# A helical minibinder against ribosome-binding factor A

An arginine on a helix of ribosome-binding factor A from Bacillota met the starting minibinder in two ways, pairing its charge with a glutamate while resting against a phenylalanine. The site around it ran from that strongly basic helix across strands and adjoining loops. All structures here were computed, and each change in binding reflects a prediction model's assessment of the interface, not a measurement.

Target sequence: MNSKRKNRLKQDIKRYLSSIIHNDVKDPRLNEHVSITEVRITEDMKFAKVYISAIGSDKNRKETVEILNKAKGYIRKELSSKLTTRFTPELNFYLDESIENSIRINELLKGLENEKE

Starting binder: MSEEEKKEIIRLIIQILAIIANHIKDIIDELKKLEELIEEGDEDNEEKEKSIIEFIIFLIESIISLLEIAKSLLKQLL

Modelled complex:
């Protein structure tokens, strides 16, 4: 699969998963501000890693990922009805902390530069 | 209000802004897809175009709600 088709598939999966999580996963513990930040698909199209951002405590954010992983079979079934591909990848959900980590790293480096002046 | 409570409010605002940034990226990506479909000019794309527009509107509405929450949290720091 060329990179244009792969990016299009990732974009479609992200859009459909956002709708499924928002409308169809009816767990009252599910954080209402769940956002998908990245979808990584294996080259054979068998597996997709889905990275999630959410608002709240570290405990609540981790619980959100656990809820989604417990529902991943249902979510995959709903996704398969929307995709036109022969295979729907198996899903695994992960907490994305990359934005927060990047900000912390930049703040540390900025502080070191100010001290050298 | 305690220093720790203020820090937690700031962390929540940062989390909100991170989600808004991701929503903005998604809107840009969906608009690029929409432009591509319009350039094709195929009437069979009409339903796909509507789906994209509806998703963009949903993301914008989420951003507005998130910004109101962020503003309310900032007011607690005053």
């Amino acid at each position: 699969m060329n990179s244009k088709r792969k990016n299009r598939l990732k974009q479609d999966i992200k859009r459909y998963l956002s709708s499924i999580i928002h409308n169809d996963v009816k767990d009252p513990r599910l954080n209402e501000h769940v956002s998908i930040t990245e979808v990584r698909i294996t080259e054979d199209m068998k597996f997709a890693k889905v990275y999630i951002s959410a608002i709240g405590s570290d405990k609540n954010r981790k619980e959100t990922v656990e809820i989604l992983n417990k529902a991943k079979g249902y979510i995959r079934k709903e996704l398969s009805s929307k995709l036109t591909t022969r295979f729907t990848p198996e899903l695994n959900f992960y907490l994305d902390e990359s934005i927060e980590n990047s900000i912390r790293i930049n703040e540390l480096l900025k502080g070191l530069e100010n001290e050298k002046e | 209000m305690s220093e720790e409570e203020k820090k937690e409010i700031i962390r929540l605002i940062i989390q909100i802004l991170a989600i808004i940034a991701n929503h903005i990226k998604d809107i840009i990506d969906e608009l690029k897809k929409l432009e591509e479909l319009i350039e094709e000019g195929d009437e069979d794309n009409e339903e796909k175009e509507k789906s994209i527009i509806e998703f963009i509107i949903f993301l914008i509405e989420s951003i507005i709600s998130l910004l109101e929450i962020a503003k309310s949290l900032l007011k607690q720091l005053l």

The binder's first helix laid Ile16 and Ile19 against target Ile55, hydrogen-bonded to a strand through Asn22, and presented Asp26, Glu30 and Glu36 to the basic helix. From its second helix, Phe55, Phe58 and Leu66 reached target Arg15, His22 and His33, respectively. Each mutant was made from the best binder so far, called the parent sequence.

## 1. N22F+F55L

Predicted binding to the target was impaired under N22F+F55L. Binder Asn22 had hydrogen-bonded to target Ser35 and the Ile36 backbone, which a phenylalanine side chain cannot do, and Phe55 had lain against target Arg15 and Ser18. The mutant could not be placed reliably, leaving its contacts unknown.

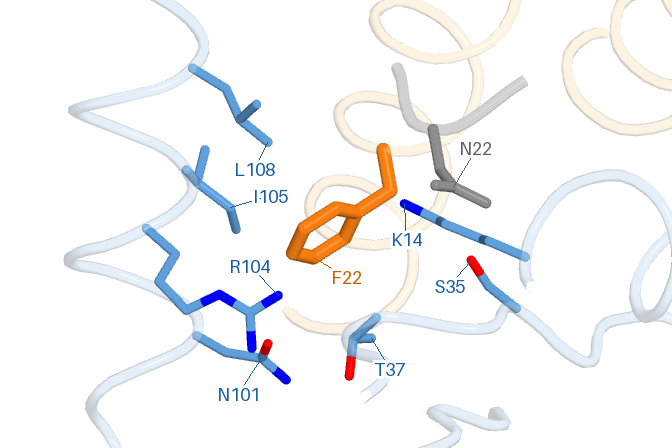
N22F near target Ser35 and Thr37, with the old side chain gray, the new one orange and target residues blue. Here and below, any dashes link polar atoms that lie close in one sampled model; the text goes by what most predictions agree on, which may be fewer bonds.

## 2. N22F+F55E

Relative to the parent sequence, N22F+F55E made the modelled interaction weaker, with no dependable arrangement of the complex. Glutamate at binder position 55 might have paired with target Arg15, but the mutant again lacked both the amide at 22 and the ring at 55.

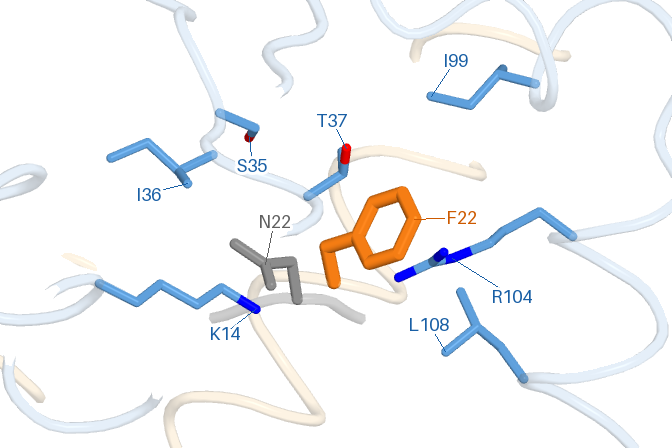
N22F beside target Ser35, Ile36 and Thr37.

## 3. F55D+Q76M

The predicted consequence of F55D+Q76M for complex formation was a loss, and the binding geometry became uncertain. Binder Gln76 had made no lasting contact, so removal of the Phe55 ring from target Arg15 and Ser18 seemed the likelier cause, although it was not tested alone.

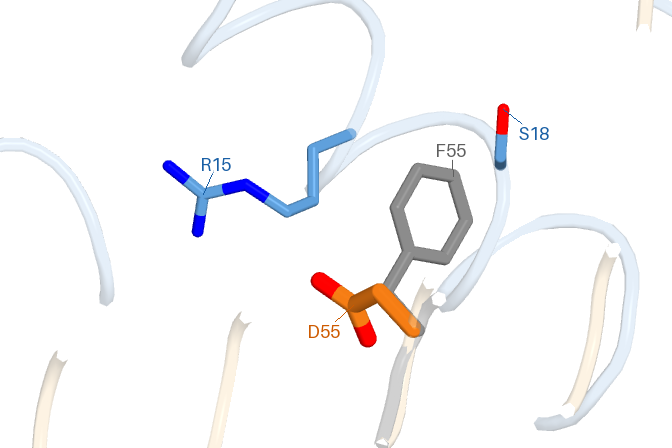
F55D with target Arg15 and Ser18, the mutant superimposed on the parent's pose.

## 4. I16V+F58L

According to the model, binding moved neither up nor down appreciably after I16V+F58L, and the parent sequence was kept. Binder Val16 still touched target Ile55, and Leu58 still met target His22, while binder Glu30 and Ile52 gained packing against the basic helix. Smaller hydrophobic groups apparently sufficed in this combination.

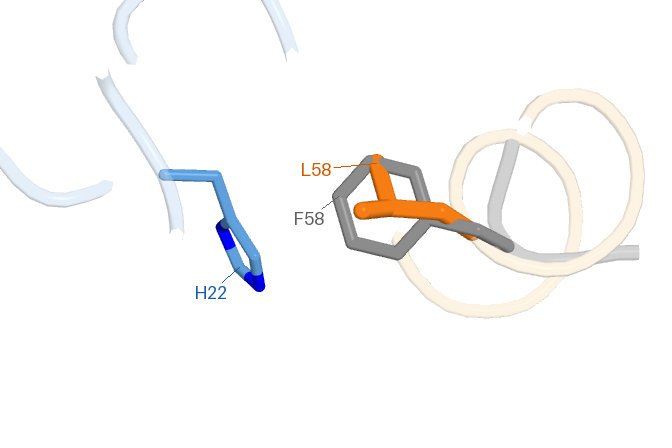
F58L next to target His22.

## 5. I16E+H23Y

Under I16E+H23Y, computed binding was impaired, and no trustworthy pose emerged. Binder Ile16 had rested on target Ile55, whereas His23 had only grazed target Ser35. A charge beside the hydrophobic isoleucine may have been costly, though the larger ring at 23 could also have interfered.

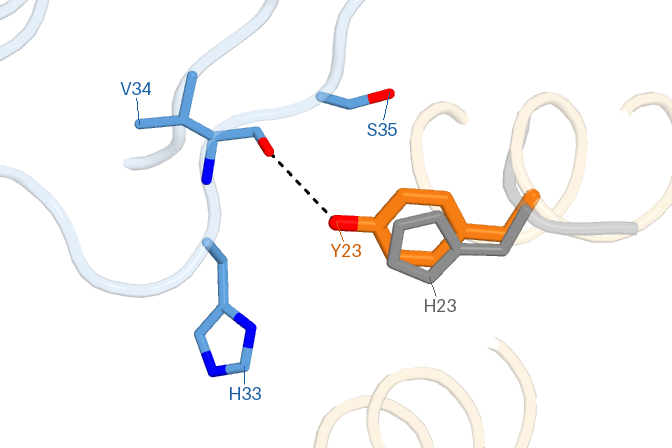
H23Y near target His33, Val34 and Ser35.

## 6. L12F+Q15W+E36A+F55H

Compared with the parent sequence, L12F+Q15W+E36A+F55H weakened the predicted interaction. Bulky rings replaced binder Leu12 and Gln15, which had met target Gly56 through packing and a backbone hydrogen bond, respectively. Alanine could not keep Glu36's salt bridges to target Lys4 and Arg8, and binder Phe55 was replaced too. Without a reliable structure, the effects could not be separated.

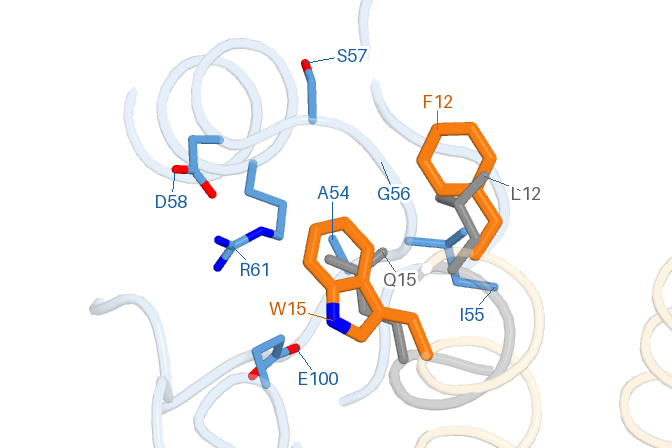
Q15W and L12F around target Ile55, Gly56 and Ser57.

## 7. D29Y+I69M

D29Y+I69M made essentially no difference to modelled complex formation and was not retained. Binder Tyr29 leaned on target Gln11 in place of a backbone hydrogen bond, and Glu30 lost its own hydrogen bond to that glutamine. Binder Met69 reached target Ile55, so added packing may have offset the lost polar contacts.

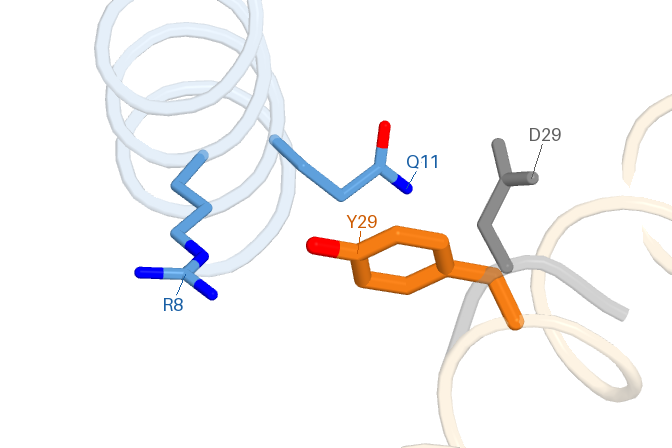
D29Y alongside target Arg8 and Gln11.

## 8. D29M+E30V

Predicted binding moved downward after D29M+E30V, and the binder's placement became doubtful. Both original residues had hydrogen-bonded to target Gln11, and binder Glu30 had formed a salt bridge with target Arg15. Nonpolar replacements for both acids probably suited this basic surface poorly.

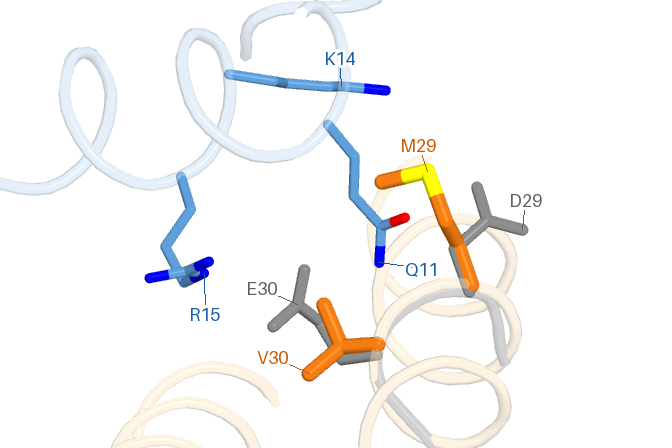
E30V and D29M with target Gln11, Lys14 and Arg15, the mutant overlaid on the parent's pose.

## 9. K25H+E30F+F58M+I69M

Binding was predicted to be impaired under K25H+E30F+F58M+I69M, for which no convincing complex was found. Replacing binder Lys25 removed a positive charge near target Lys14, but the mutant also gave up the acid paired with target Arg15 and the ring against target His22. Those losses may have outweighed any relief of repulsion.

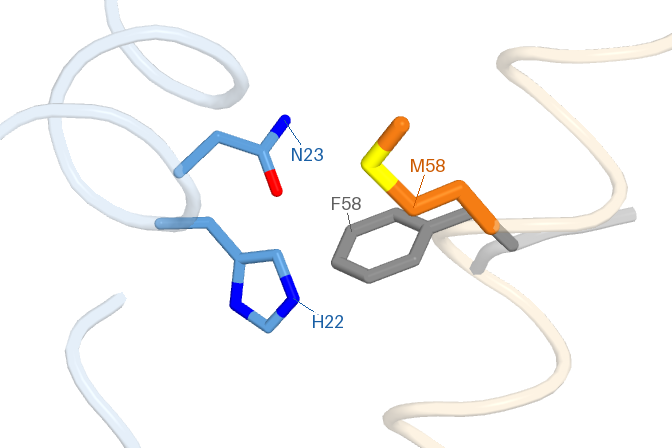
F58M by target His22 and Asn23, the mutant placed on the parent's pose.

## 10. I19F+S51E

Relative to the parent sequence, I19F+S51E made the computed interaction stronger, and both mutations were carried forward. Binder Phe19 kept the contacts with target Ser35, Ser53 and Ile55, gave up Ala54, and extended to His33 and Val34. Where binder Ser51 had scarcely reached target Arg15, Glu51 lay against target Tyr16 and hydrogen-bonded to it. Either the broader ring or the longer polar side chain could have supplied the gain.

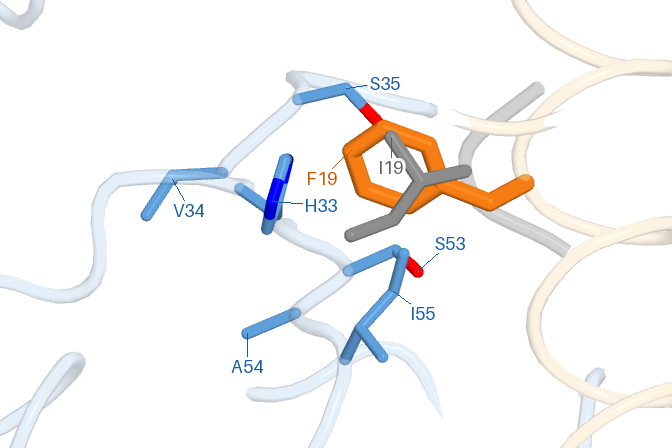
I19F among target His33, Val34, Ser35, Ser53 and Ile55.

## 11. A18L+E30S

For A18L+E30S, the expected consequence was a loss in complex formation. Binder Leu18 gained contact with target Ile99, but Ser30 kept neither the salt bridge to target Arg15 nor the hydrogen bond to Gln11. The binder shifted, its Glu51 pairing with target Lys82 while its Gln15 let go of target Gly56. As in earlier mutants, replacing Glu30 accompanied a decline.

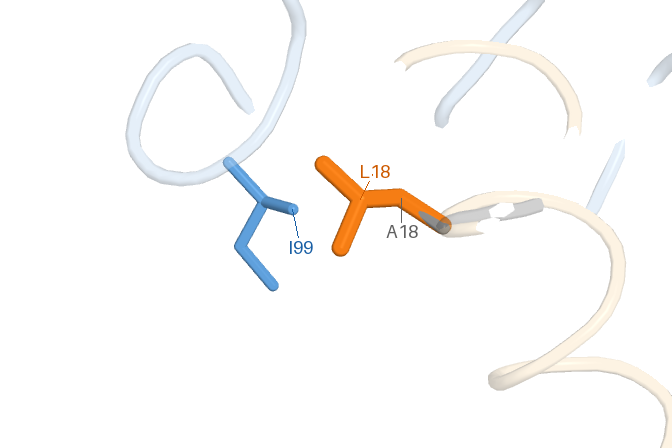
A18L beside target Ile99, with the old binder superimposed on the new pose.

## 12. F58M+L66F

In the model, binding moved downward after F58M+L66F. Binder Met58 did not maintain the contact with target His22 that phenylalanine and leucine had both made, and Phe66 merely kept the existing target partners, His33 and Ile55. The hydrogen bond from binder Glu51 to target Tyr16 also disappeared, and either loss might have mattered.

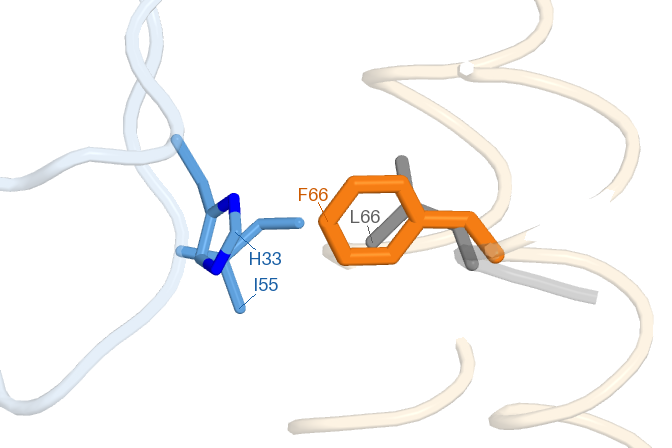
L66F with target His33 and Ile55.

## 13. K33Y+I69L

Predicted binding was greatly improved under K33Y+I69L, which became the parent sequence. Binder Lys33 had held a positive charge close to target Arg8. Tyr33 instead settled against target Arg8, Gln11 and Asp12 and hydrogen-bonded to Asp12. Binder Glu40 gained a salt bridge to Arg8, and binder Lys25 and Lys48 no longer sat near like charges, although Asp26 lost its packing against target Lys14. Position 69 made no persistent contact before or after, which pointed to the tyrosine without isolating its effect.

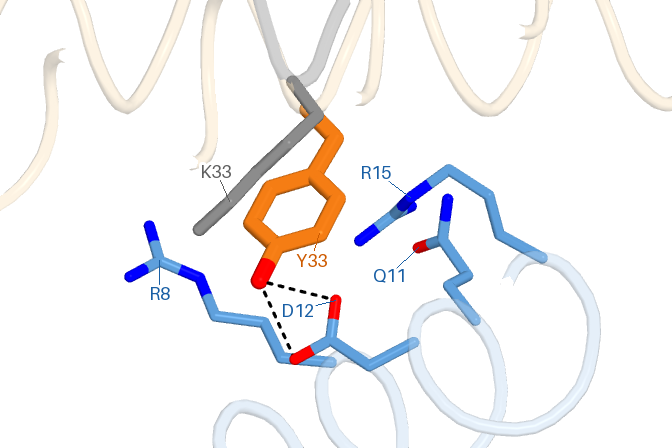
K33Y amid target Arg8, Gln11, Asp12 and Arg15.

## 14. E40W+I52D

Against the new parent sequence, E40W+I52D made the modelled interaction far weaker. Binder Trp40 lost the salt bridge to target Arg8 and found no steady partner, while Asp52 hardly reached target Arg15, on which isoleucine had rested. Binder Glu30 and Tyr33 also lost their hydrogen bonds to target Gln11 and Asp12, suggesting that the contacts along this helix depended on one another.

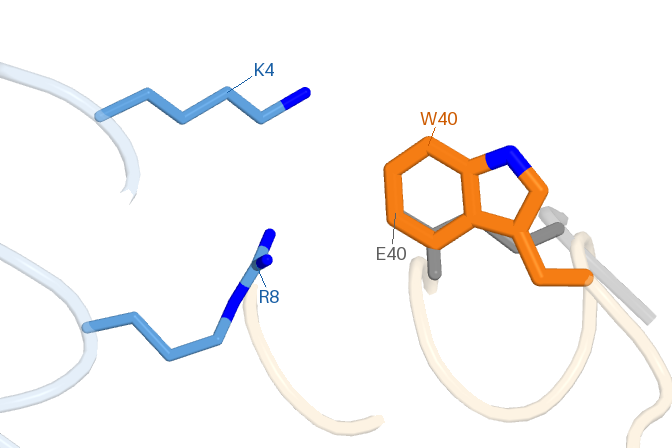
E40W near target Lys4 and Arg8.

## 15. I16T+L66A

The computed effect of I16T+L66A on complex formation was negligible, and the parent sequence stood. Binder Thr16 still met target Ile55, whereas Ala66 lost that residue and only brushed target His33. New contacts from binder Arg11 and Leu12 to target Gly56 may have compensated, despite Arg11 approaching the like charge of target Arg61.

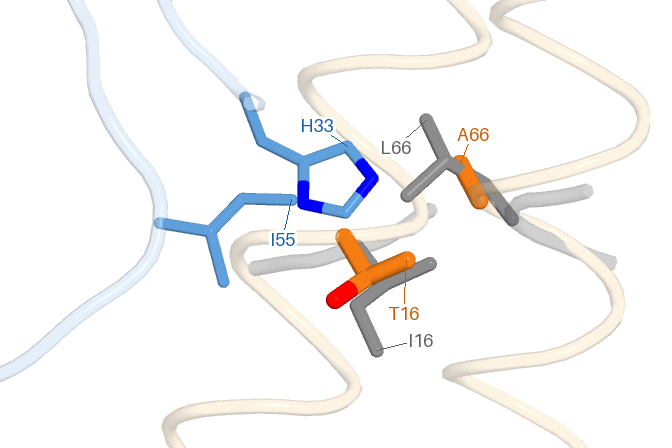
L66A and I16T by target His33 and Ile55.

## 16. I16T+D26F+E36D+I64E

According to the model, binding moved upward after I16T+D26F+E36D+I64E, and all were retained. Binder Phe26 traded a salt bridge with target Lys14 for packing, plausibly along the lysine's hydrocarbon stem. The shorter Asp36 nearly lost touch with target Arg8, but binder Glu40 added a salt bridge to target Lys4. Thr16 stayed on target Ile55, and Glu64 had no regular partner. Binder Arg11 gained a hydrogen bond to the target Gly56 backbone, while binder Asp29 and Ile52 lost contacts with the basic helix. No single mutation could be credited.

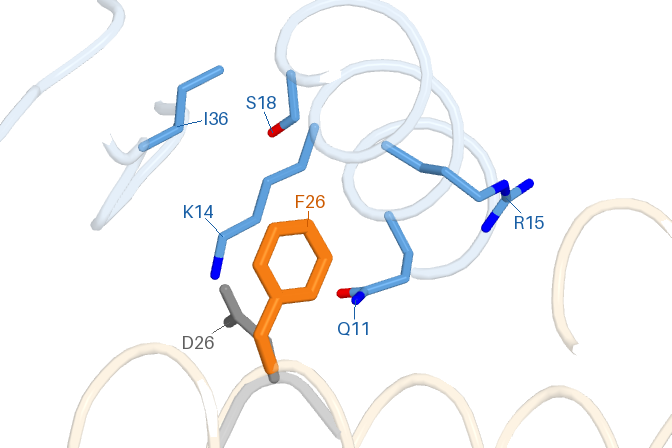
D26F with target Gln11, Lys14, Arg15 and Ser18.

## The final design and the target's preferences

Mutant 16 was the best design, with predicted binding far better than at the start. It carried I16T+I19F+D26F+K33Y+E36D+S51E+I64E+I69L.

Final binder: MSEEEKKEIIRLIIQTLAFIANHIKFIIDELKYLEDLIEEGDEDNEEKEKEIIEFIIFLIESIESLLELAKSLLKQLL

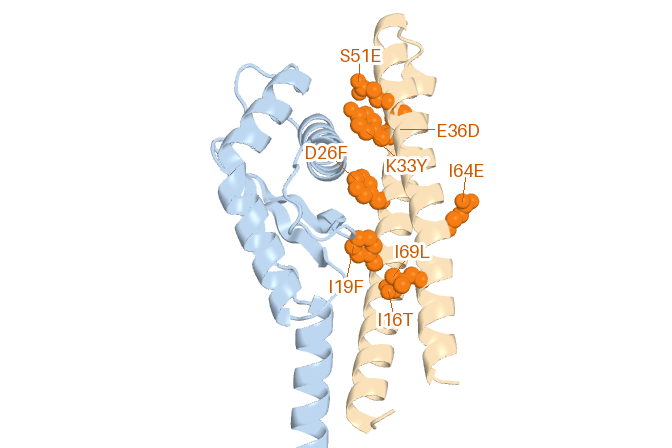
The final complex, with the target pale blue, the binder pale orange and side chains that differ from the start as orange spheres.

Along the target's basic helix, the predictions favored a mixture of acids and aromatic rings. Binder Glu30 paired with target Arg15, Glu40 with Lys4 and Arg8, and Glu51 with Tyr16. Among these acids, binder Tyr33 covered target Arg8 and bonded to Asp12, while Phe26 and Phe55 lay against target Lys14 and Arg15.

Across the strands and loops, they favored a broad hydrophobic group at binder position 19 and hydrogen-bonding side chains at 11, 15 and 22 that could reach the target backbone. Position 16 accepted isoleucine, valine or threonine, and position 58 held target His22 with phenylalanine or leucine.

The predictions disfavored replacing binder Asn22, Glu30, Glu40 or Phe55, placing an acid at 16 or 52 or methionine at 58, and leaving a lysine opposite target Arg8. Because every mutant combined mutations, each of these preferences remained an inference.